# Designing a minibinder against a Thiofilum LprI family protein

The target is a lysozyme inhibitor LprI family protein from Thiofilum, possibly just one domain of it.

Target sequence: MRILWGGLLWLTLSSYAGAANLNCTEIEKFSDDDSAIDLCLKQANDTLNRNYEQLQKRYKTSREKSTALLNMQIAWLALREAQCDLAGYNAQTKNSLMRTAQRCVVKMTLKRAHELREMP

Starting binder: MKRYKDTLKERIGLYKEIEELNADKETRVALAKVMEVFLAKVIKRLAEFYPDYDLSEVAEKLEEASKEKDIKEKLKKLVEVAKELIEIIEEEEQ

In silico complex, binder last:
């Protein structure tokens, strides 16, 4: 009973552990794992978009608030692209430029998603 | 390439919001700048990832959009480029 349960659970946990144990707030600690970076990019973007949509719904009856939210998002996208380009150029090697830029995008996007969640 | 597709869709969503709000010229110019930089990056990455794919037509469309003086028409052209890039990415992922 315990051996069969443990074997089946191991197979299931191995599948979920690959996805469920990824801590994207610590993306800097990954050993240049492209699959982990891609998953974290998706998680970060999904969280940002969900929180932005909640603000859109909250502010939709105010033209001023909706316009300010839109302009904030456009400006933030420009900042993210420029800041992460710089991070990539400052990478330790040219071979790590792309991964350094992508990790920057993950970190900025998660931080921004939190900021959007905290907006009144 | 999935990251780029998601980001292209996000920017198309901002354009839809610009149209719903009838946003001013300054807001439209700001999105156009963000889109021009990112669309060029996506085309470059597609050329690197799929070297046999002919990107000349979509690259020419981006160049034409960048030269457009009417900001409303420029954004429409940039959004069309974004939609074409999404289709290319989806086709190559199959």
């Amino acid at each position: 009973m315990r051996i069969l349960w443990g074997g089946l659970l191991w197979l299931t946990l191995s599948s979920y552990a690959g996805a469920a144990n990824l801590n994207c707030t610590e993306i800097e600690k990954f050993s240049d794992d492209d699959s982990a970076i891609d998953l974290c990019l998706k998680q970060a973007n999904d969280t940002l978009n969900r929180n932005y949509e909640q603000l859109q719904k909250r502010y939709k009856t105010s033209r001023e608030k909706s316009t300010a939210l839109l302009n904030m998002q456009i400006a933030w996208l420009a900042l993210r692209e420029a800041q992460c380009d710089l991070a990539g150029y400052n990478a330790q090697t040219k071979n790590s430029l792309m991964r350094t830029a992508q990790r920057c995008v993950v970190k900025m996007t998660l931080k921004r998603a939190h900021e959007l969640r905290e907006m009144p | 390439m999935k990251r780029y597709k998601d980001t292209l869709k996000e920017r198309i969503g901002l354009y839809k919001e610009i149209e719903e709000l009838n946003a001013d010229k300054e807001t439209r110019v700001a999105l156009a700048k963000v889109m021009e930089v990112f669309l060029a990056k996506v085309i470059k990455r597609l050329a690197e990832f799929y070297p046999d794919y002919d990107l000349s037509e979509v690259a020419e469309k981006l160049e034409e959009a960048s030269k457009e003086k009417d900001i409303k028409e420029k954004l429409k052209k940039l959004v069309e480029v974004a939609k074409e890039l999404i289709e290319i990415i989806e086709e190559e992922e199959q």

Every structure and binding effect here is a computed prediction, presumably a sensible estimate but never a measurement.

## 1. L14A, N22I and A23F

With L14A, N22I and A23F together, predicted binding is greatly reduced. In the starting design, our reference, L14 on the binder's first helix nestles among target Y52, L70, Q73 and I74. In the binder's loop, N22 makes a backbone hydrogen bond to target R63, and A23 grazes target L70.

The mutant cannot be placed reliably on the target. Alanine could leave a hydrophobic cavity and phenylalanine could crowd the loop, but the changes cannot be judged separately.

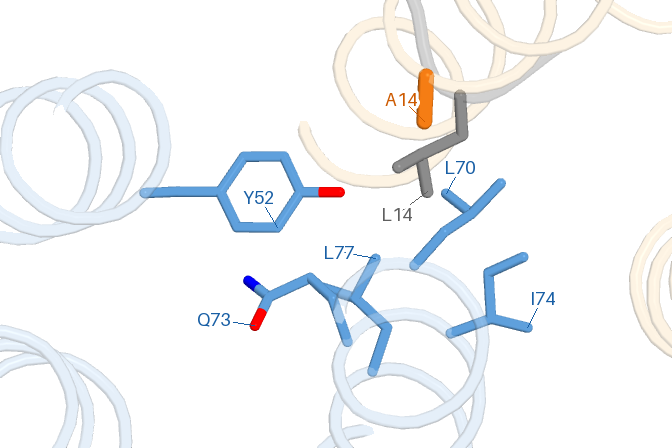
L14A beside target Y52, L70, Q73, I74 and L77, with the old side chain gray, the new one orange and target residues blue. Dashes in these pictures mark polar contacts in a single prediction; the text counts only contacts that most of the models share.

## 2. L21D and K41L

Combining L21D and K41L sharply reduces predicted binding. In the reference, L21 rests against target S66 and hydrogen-bonds through its backbone to target R63. K41, on the binder's second helix, forms salt bridges with target E81 and D85.

No trustworthy binding mode emerges. Leucine cannot pair with those acids, and aspartate is a poor helix former, so either change could be responsible.

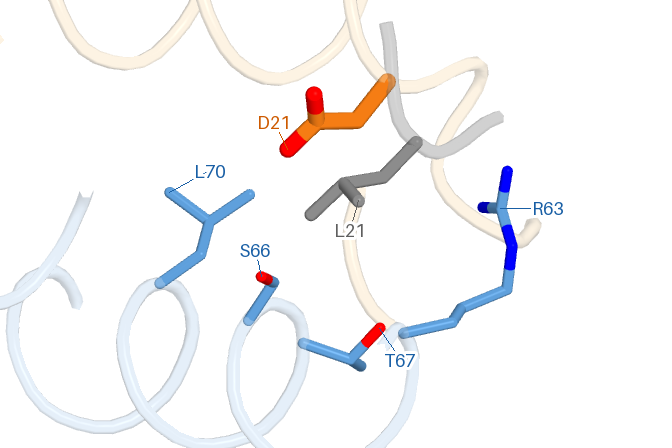
L21D near target R63, S66, T67 and L70.

## 3. A23L, A30L and K41I

This mutant carries A23L, A30L and K41I, and predicted binding is heavily reduced. Binder A23 and A30 originally just brush target L70 and I74, respectively, and may lack room for leucine. Isoleucine at 41 also removes the charge facing target E81 and D85. The mutant's placement is too uncertain to distinguish these explanations.

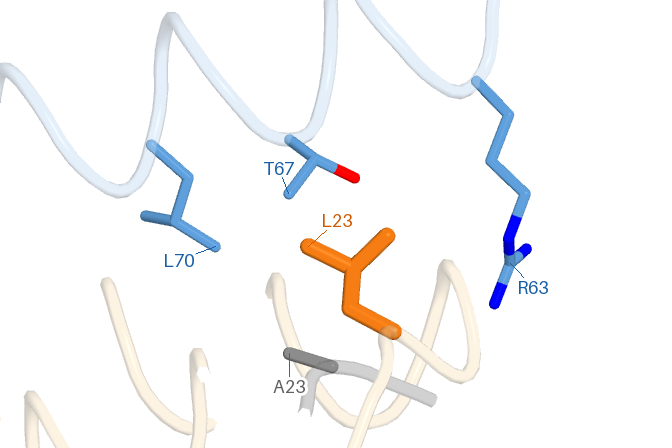
A23L alongside target R63, T67 and L70.

## 4. L14I and L21Q

L14I with L21Q leaves predicted binding essentially unchanged. Binder I14 retains target L70, Q73 and I74 as neighbors and trades Y52 for L77, so this patch seems to accept either large aliphatic residue. Binder Q21 loses the backbone bond to target R63 and only skims the surface.

Elsewhere, binder K41 settles against target E81 while binder L31 leaves target I74. The starting design remains the reference.

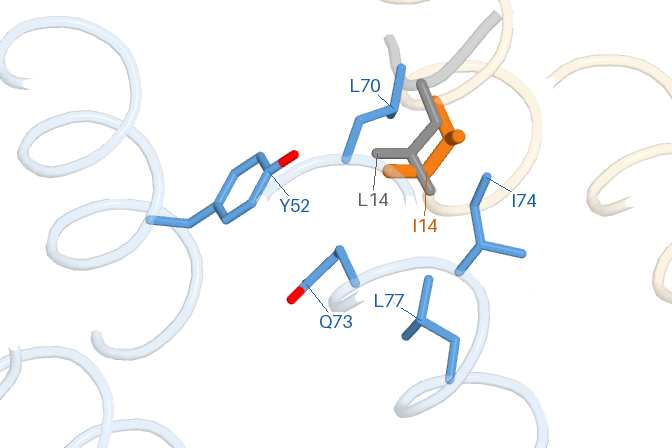
L14I among target Y52, L70, Q73, I74 and L77.

## 5. R3E, E10F and L21M

Predicted binding is about the same after R3E, E10F and L21M. On the binder's first helix, F10 lies against target N49, Y52 and Q73, where glutamate made only glancing contacts. Binder M21 preserves leucine's interactions and adds target T67.

However, binder E3, still touching target L41, puts a negative charge near target D38, and binder D6 approaches target D46. Repulsion may cancel the extra packing. None of these changes is kept.

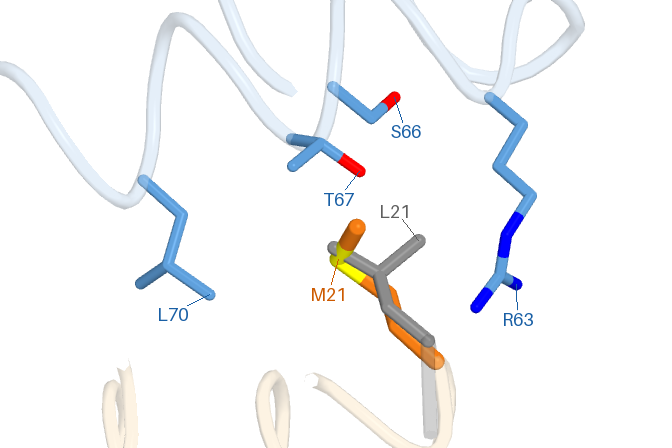
L21M with target R63, S66, T67 and L70.

## 6. R45W

R45W alone makes no appreciable difference to predicted binding. Arginine and tryptophan at this second-helix position both lean on target M98. The big aromatic ring finds no additional partner, and the reference stands.

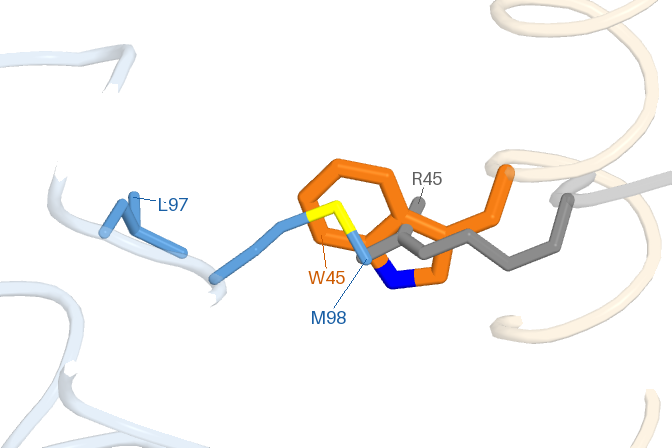
R45W next to target L97 and M98.

## 7. E17S and R45L

Predicted binding is improved by E17S plus R45L. On the binder's first helix, E17 hydrogen-bonds to target Y52 and Q56 and touches target L70. Serine keeps the latter two but loses Y52. Binder L45 gives up target M98 and has no consistent partner.

These lost contacts do not explain the gain, and neither change is isolated. Both go into the new reference.

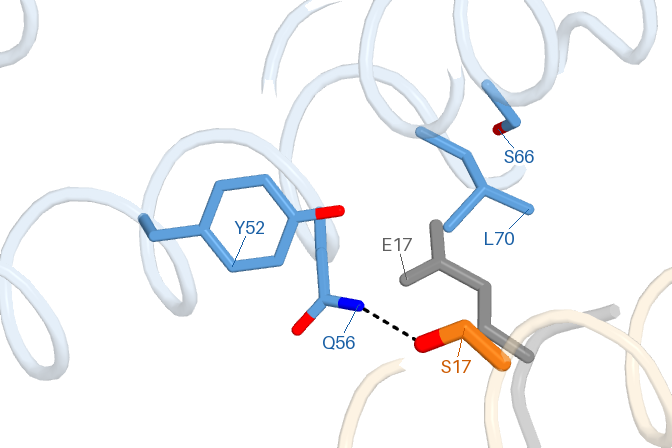
E17S facing target Y52, Q56, S66 and L70.

## 8. L31I

The single change L31I greatly reduces predicted binding. This second-helix residue touches target I74 before and after, and binder V34 even gains contact with target A78, so the contacts offer no clear cause. Isoleucine branches closer to the backbone, which might disturb the helix or its fit. Leucine stays.

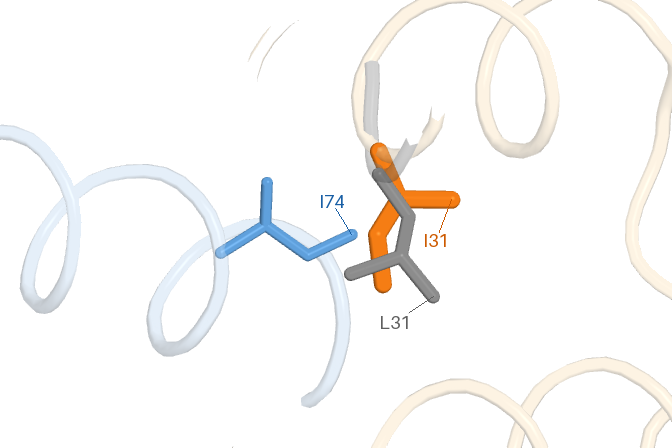
L31I against target I74.

## 9. E10Q

With E10Q, predicted binding is greatly improved. In the current reference, binder E10 touches target L77 and forms a salt bridge with target R80. Glutamine keeps the L77 contact and hydrogen-bonds to target N45, N49 and R80. Binder T7 also gains a hydrogen bond to R80.

Glutamine has similar reach to glutamate, but its amide both donates and accepts hydrogen bonds. That probably suits this asparagine-lined site better than a charge that is costly to strip of water. This mutant becomes the reference.

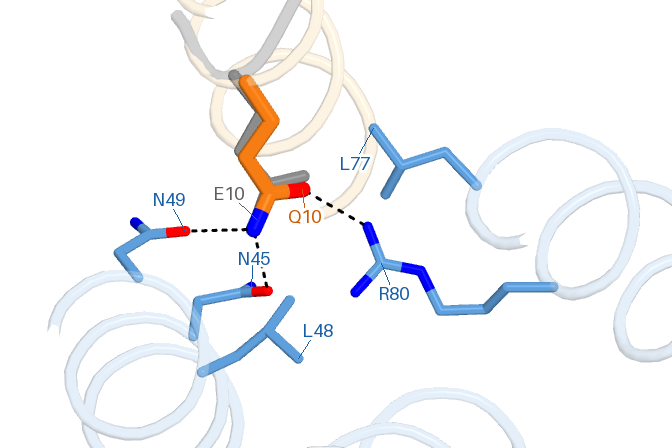
E10Q amid target N45, L48, N49, L77 and R80.

## 10. E48Q

Making E48Q leaves predicted binding practically unchanged. Neither side chain at this second-helix position engages the target consistently. The swap that mattered at binder position 10 has no partners here, and it is not kept.

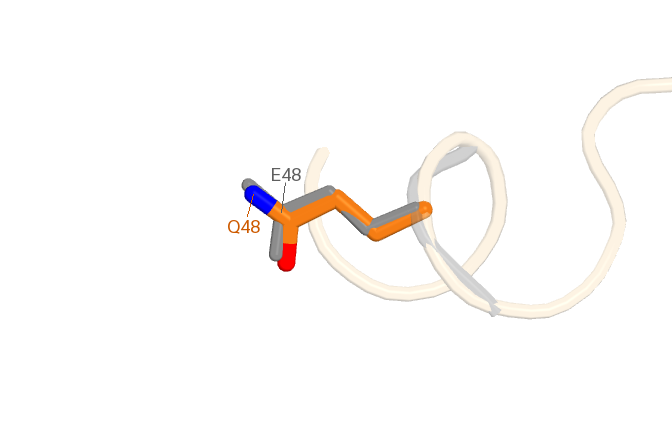
E48Q, with no target residue close enough to draw.

## 11. I18P

I18P brings a large reduction in predicted binding. Binder I18 only grazes target L70, and proline loses even that. The effect spreads: binder S17 loses its bond to target Q56 and its contact with L70, while binder L14 leaves target I74.

Proline lacks the backbone NH that a helix needs, so it probably distorts this stretch of the first helix. The reference keeps isoleucine.

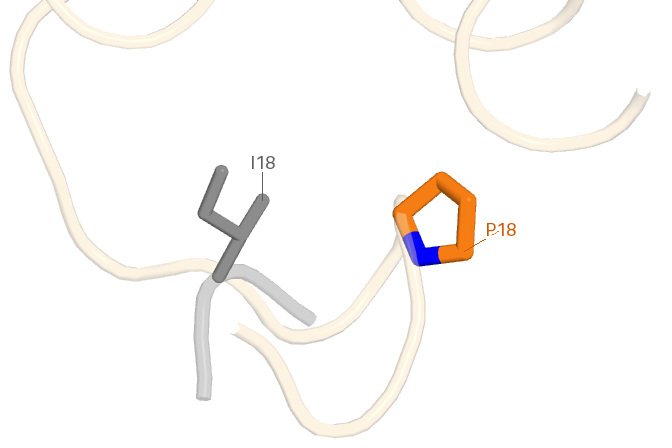
I18P, with the old binder overlaid on the new pose and no target residue near enough to show.

## 12. D6I, S17E and D24P

Together, D6I, S17E and D24P improve predicted binding. Binder I6 exchanges aspartate's hydrogen bond to target N45 for packing against target L41 and N45. Restored binder E17 hydrogen-bonds to target Y52 and Q56 and lies against both, as well as L70. Binder P24 meets target T67, where aspartate had no steady partner, and may stiffen the loop.

Binder I18 also closes onto target L70, although binder L14 and L21 lose target L77 and L70, respectively. Each change is plausibly useful, but none is isolated. All three enter the reference.

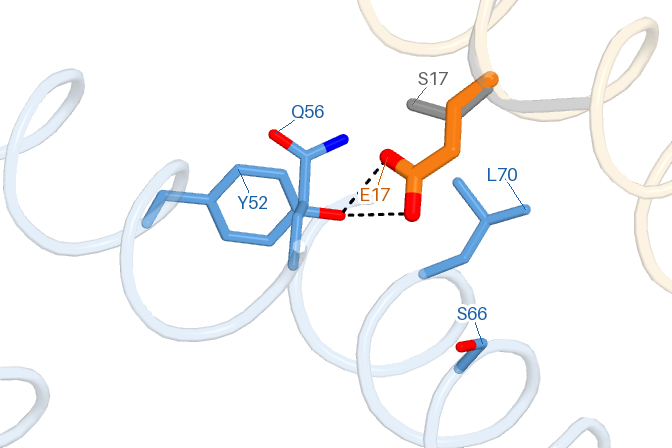
S17E beside target Y52, Q56, S66 and L70.

## 13. T7I and E17Q

For T7I with E17Q, predicted binding is strongly reduced. Binder Q17 reproduces glutamate's contacts, whereas binder I7, lacking a hydroxyl, loses the hydrogen bond to target R80. Binder I6, L14 and K41 also lose packing with target L41, Y52 and E81, respectively.

The contacts point toward T7I, though the loss of charge at 17 could also matter. Both changes are dropped.

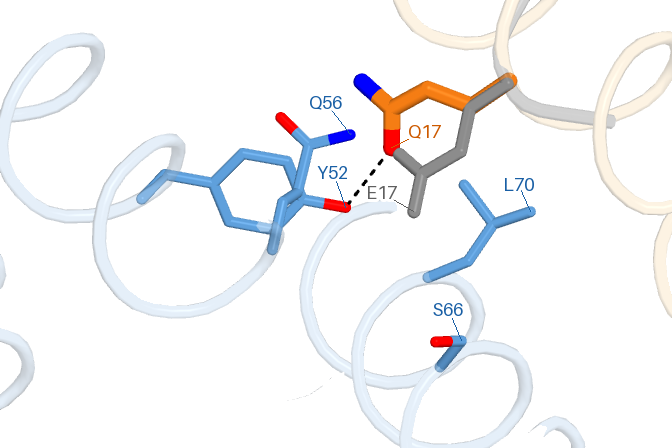
E17Q near target Y52, Q56, S66 and L70.

## 14. Q10N and K41Y

Pairing Q10N with K41Y reduces predicted binding. Binder N10 keeps target N45 and L77 but loses the bonds to N49 and R80, presumably because it is shorter. Binder Y41 swaps the salt bridges with target E81 and D85 for a hydrogen bond to target Y89.

Binder K2 gains a salt bridge with target D38, and binder T7 bonds to target E81, but these apparently fail to compensate. Either change could account for the loss, and the reference stands.

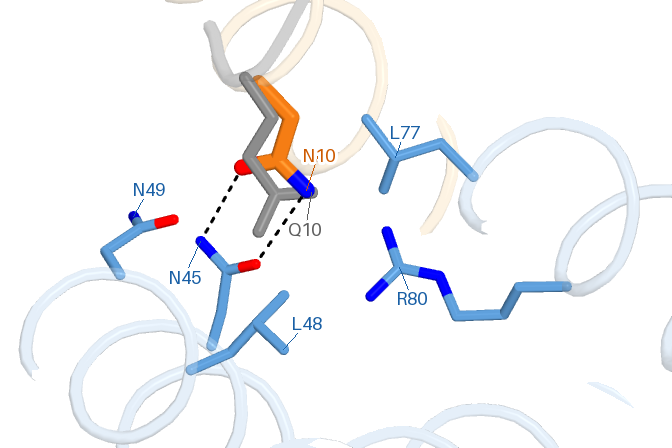
Q10N among target N45, L48, N49, L77 and R80.

## 15. R3P, Y4F and E17D

After R3P, Y4F and E17D, predicted binding is severely reduced. In the reference, binder R3 forms salt bridges with target E81 and D85 and touches target V105. Proline instead meets target L41 and Q102. Binder F4 reaches target M98, where tyrosine only brushed E81.

The shorter binder D17 keeps target L70 and the Q56 bond but loses Y52. Binder K2, I6 and L14 also shed contacts. Since serine at 17 lacked the Y52 bond in an improved mutant, the lost salt bridges seem a likelier, though unproven, cause. Nothing is carried forward.

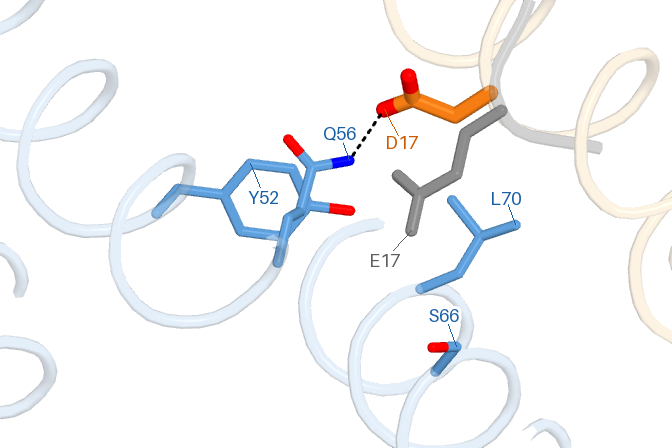
E17D with target Y52, Q56, S66 and L70.

## 16. L21K

Predicted binding is roughly unchanged by L21K. Lysine loses leucine's packing against target S66 and the backbone bond to target R63, lingering loosely near those residues and Q56. Given the glutamine and methionine mutants, this end of the binder's first helix seems tolerant of long side chains. The reference retains leucine.

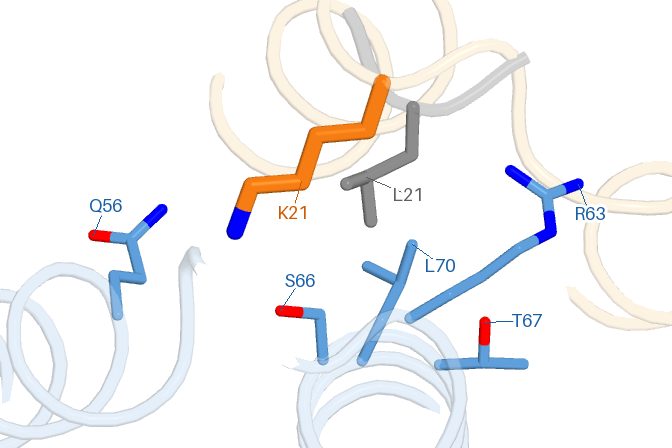
L21K alongside target Q56, R63, S66, T67 and L70.

## 17. Y4F, G13N and N22R

Y4F, G13N and N22R together leave predicted binding much as it was. Binder F4 again reaches target M98, and binder position 13 has no steady partner either way. Binder R22 preserves the bond to target R63, which uses the backbone.

Binder R3 shifts toward target L41 and Q102, losing D85 and V105 but keeping its E81 salt bridge. Y4F is tolerated here, which casts suspicion on R3P or E17D in the earlier combination. The reference stays.

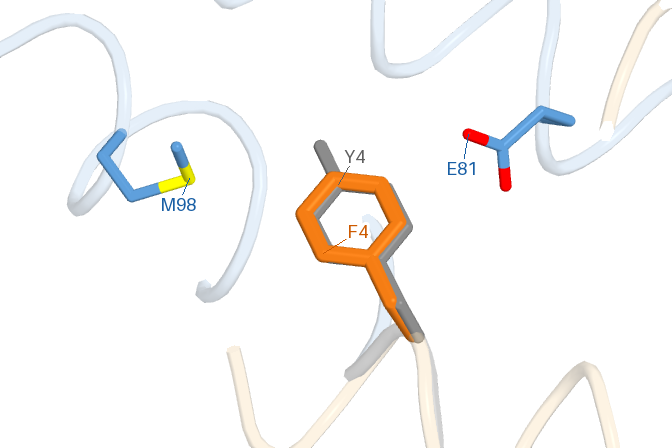
Y4F near target E81 and M98.

## The resulting design

The best design is mutant 12, which differs from the start by D6I, E10Q, D24P and R45L. Its interface is modelled with confidence, and its predicted binding is greatly improved over the start.

Final binder: MKRYKITLKQRIGLYKEIEELNAPKETRVALAKVMEVFLAKVIKLLAEFYPDYDLSEVAEKLEEASKEKDIKEKLKKLVEVAKELIEIIEEEEQ

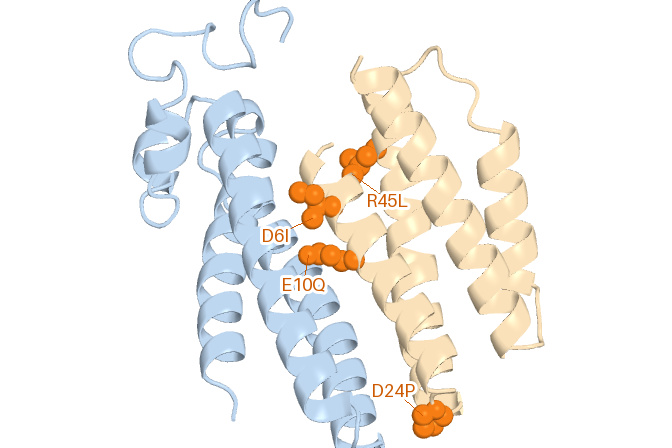
The whole final complex, with the target pale blue, the binder pale orange and side chains that differ from the start as orange spheres.

## What this target wants

The predictions most clearly favor glutamine at binder position 10, long enough to link target N45, N49 and R80, with a hydroxyl at 7 apparently helping. Around target L70 and I74, they favor aliphatic binder residues: leucine or isoleucine at 14, isoleucine at 18, and leucine at 31. Binder T27, never varied, adds a hydrogen bond to target N71.

Positive side chains at binder 3 and 41 suit target E81 and D85. Every mutant lacking K41 fares worse, although each carries other changes. Binder I6 against target L41, E17 bonding to target Y52 and Q56, and loop P24 against target T67 are favored as a group. Binder positions 21, 45 and 48 leave more freedom.

The predictions argue against proline at binder 18 and isoleucine at 31. More tentatively, they discourage shrinking binder 10 or 14, enlarging the alanines at 23 and 30, and stripping away the positive charge that faces the target's acidic patch.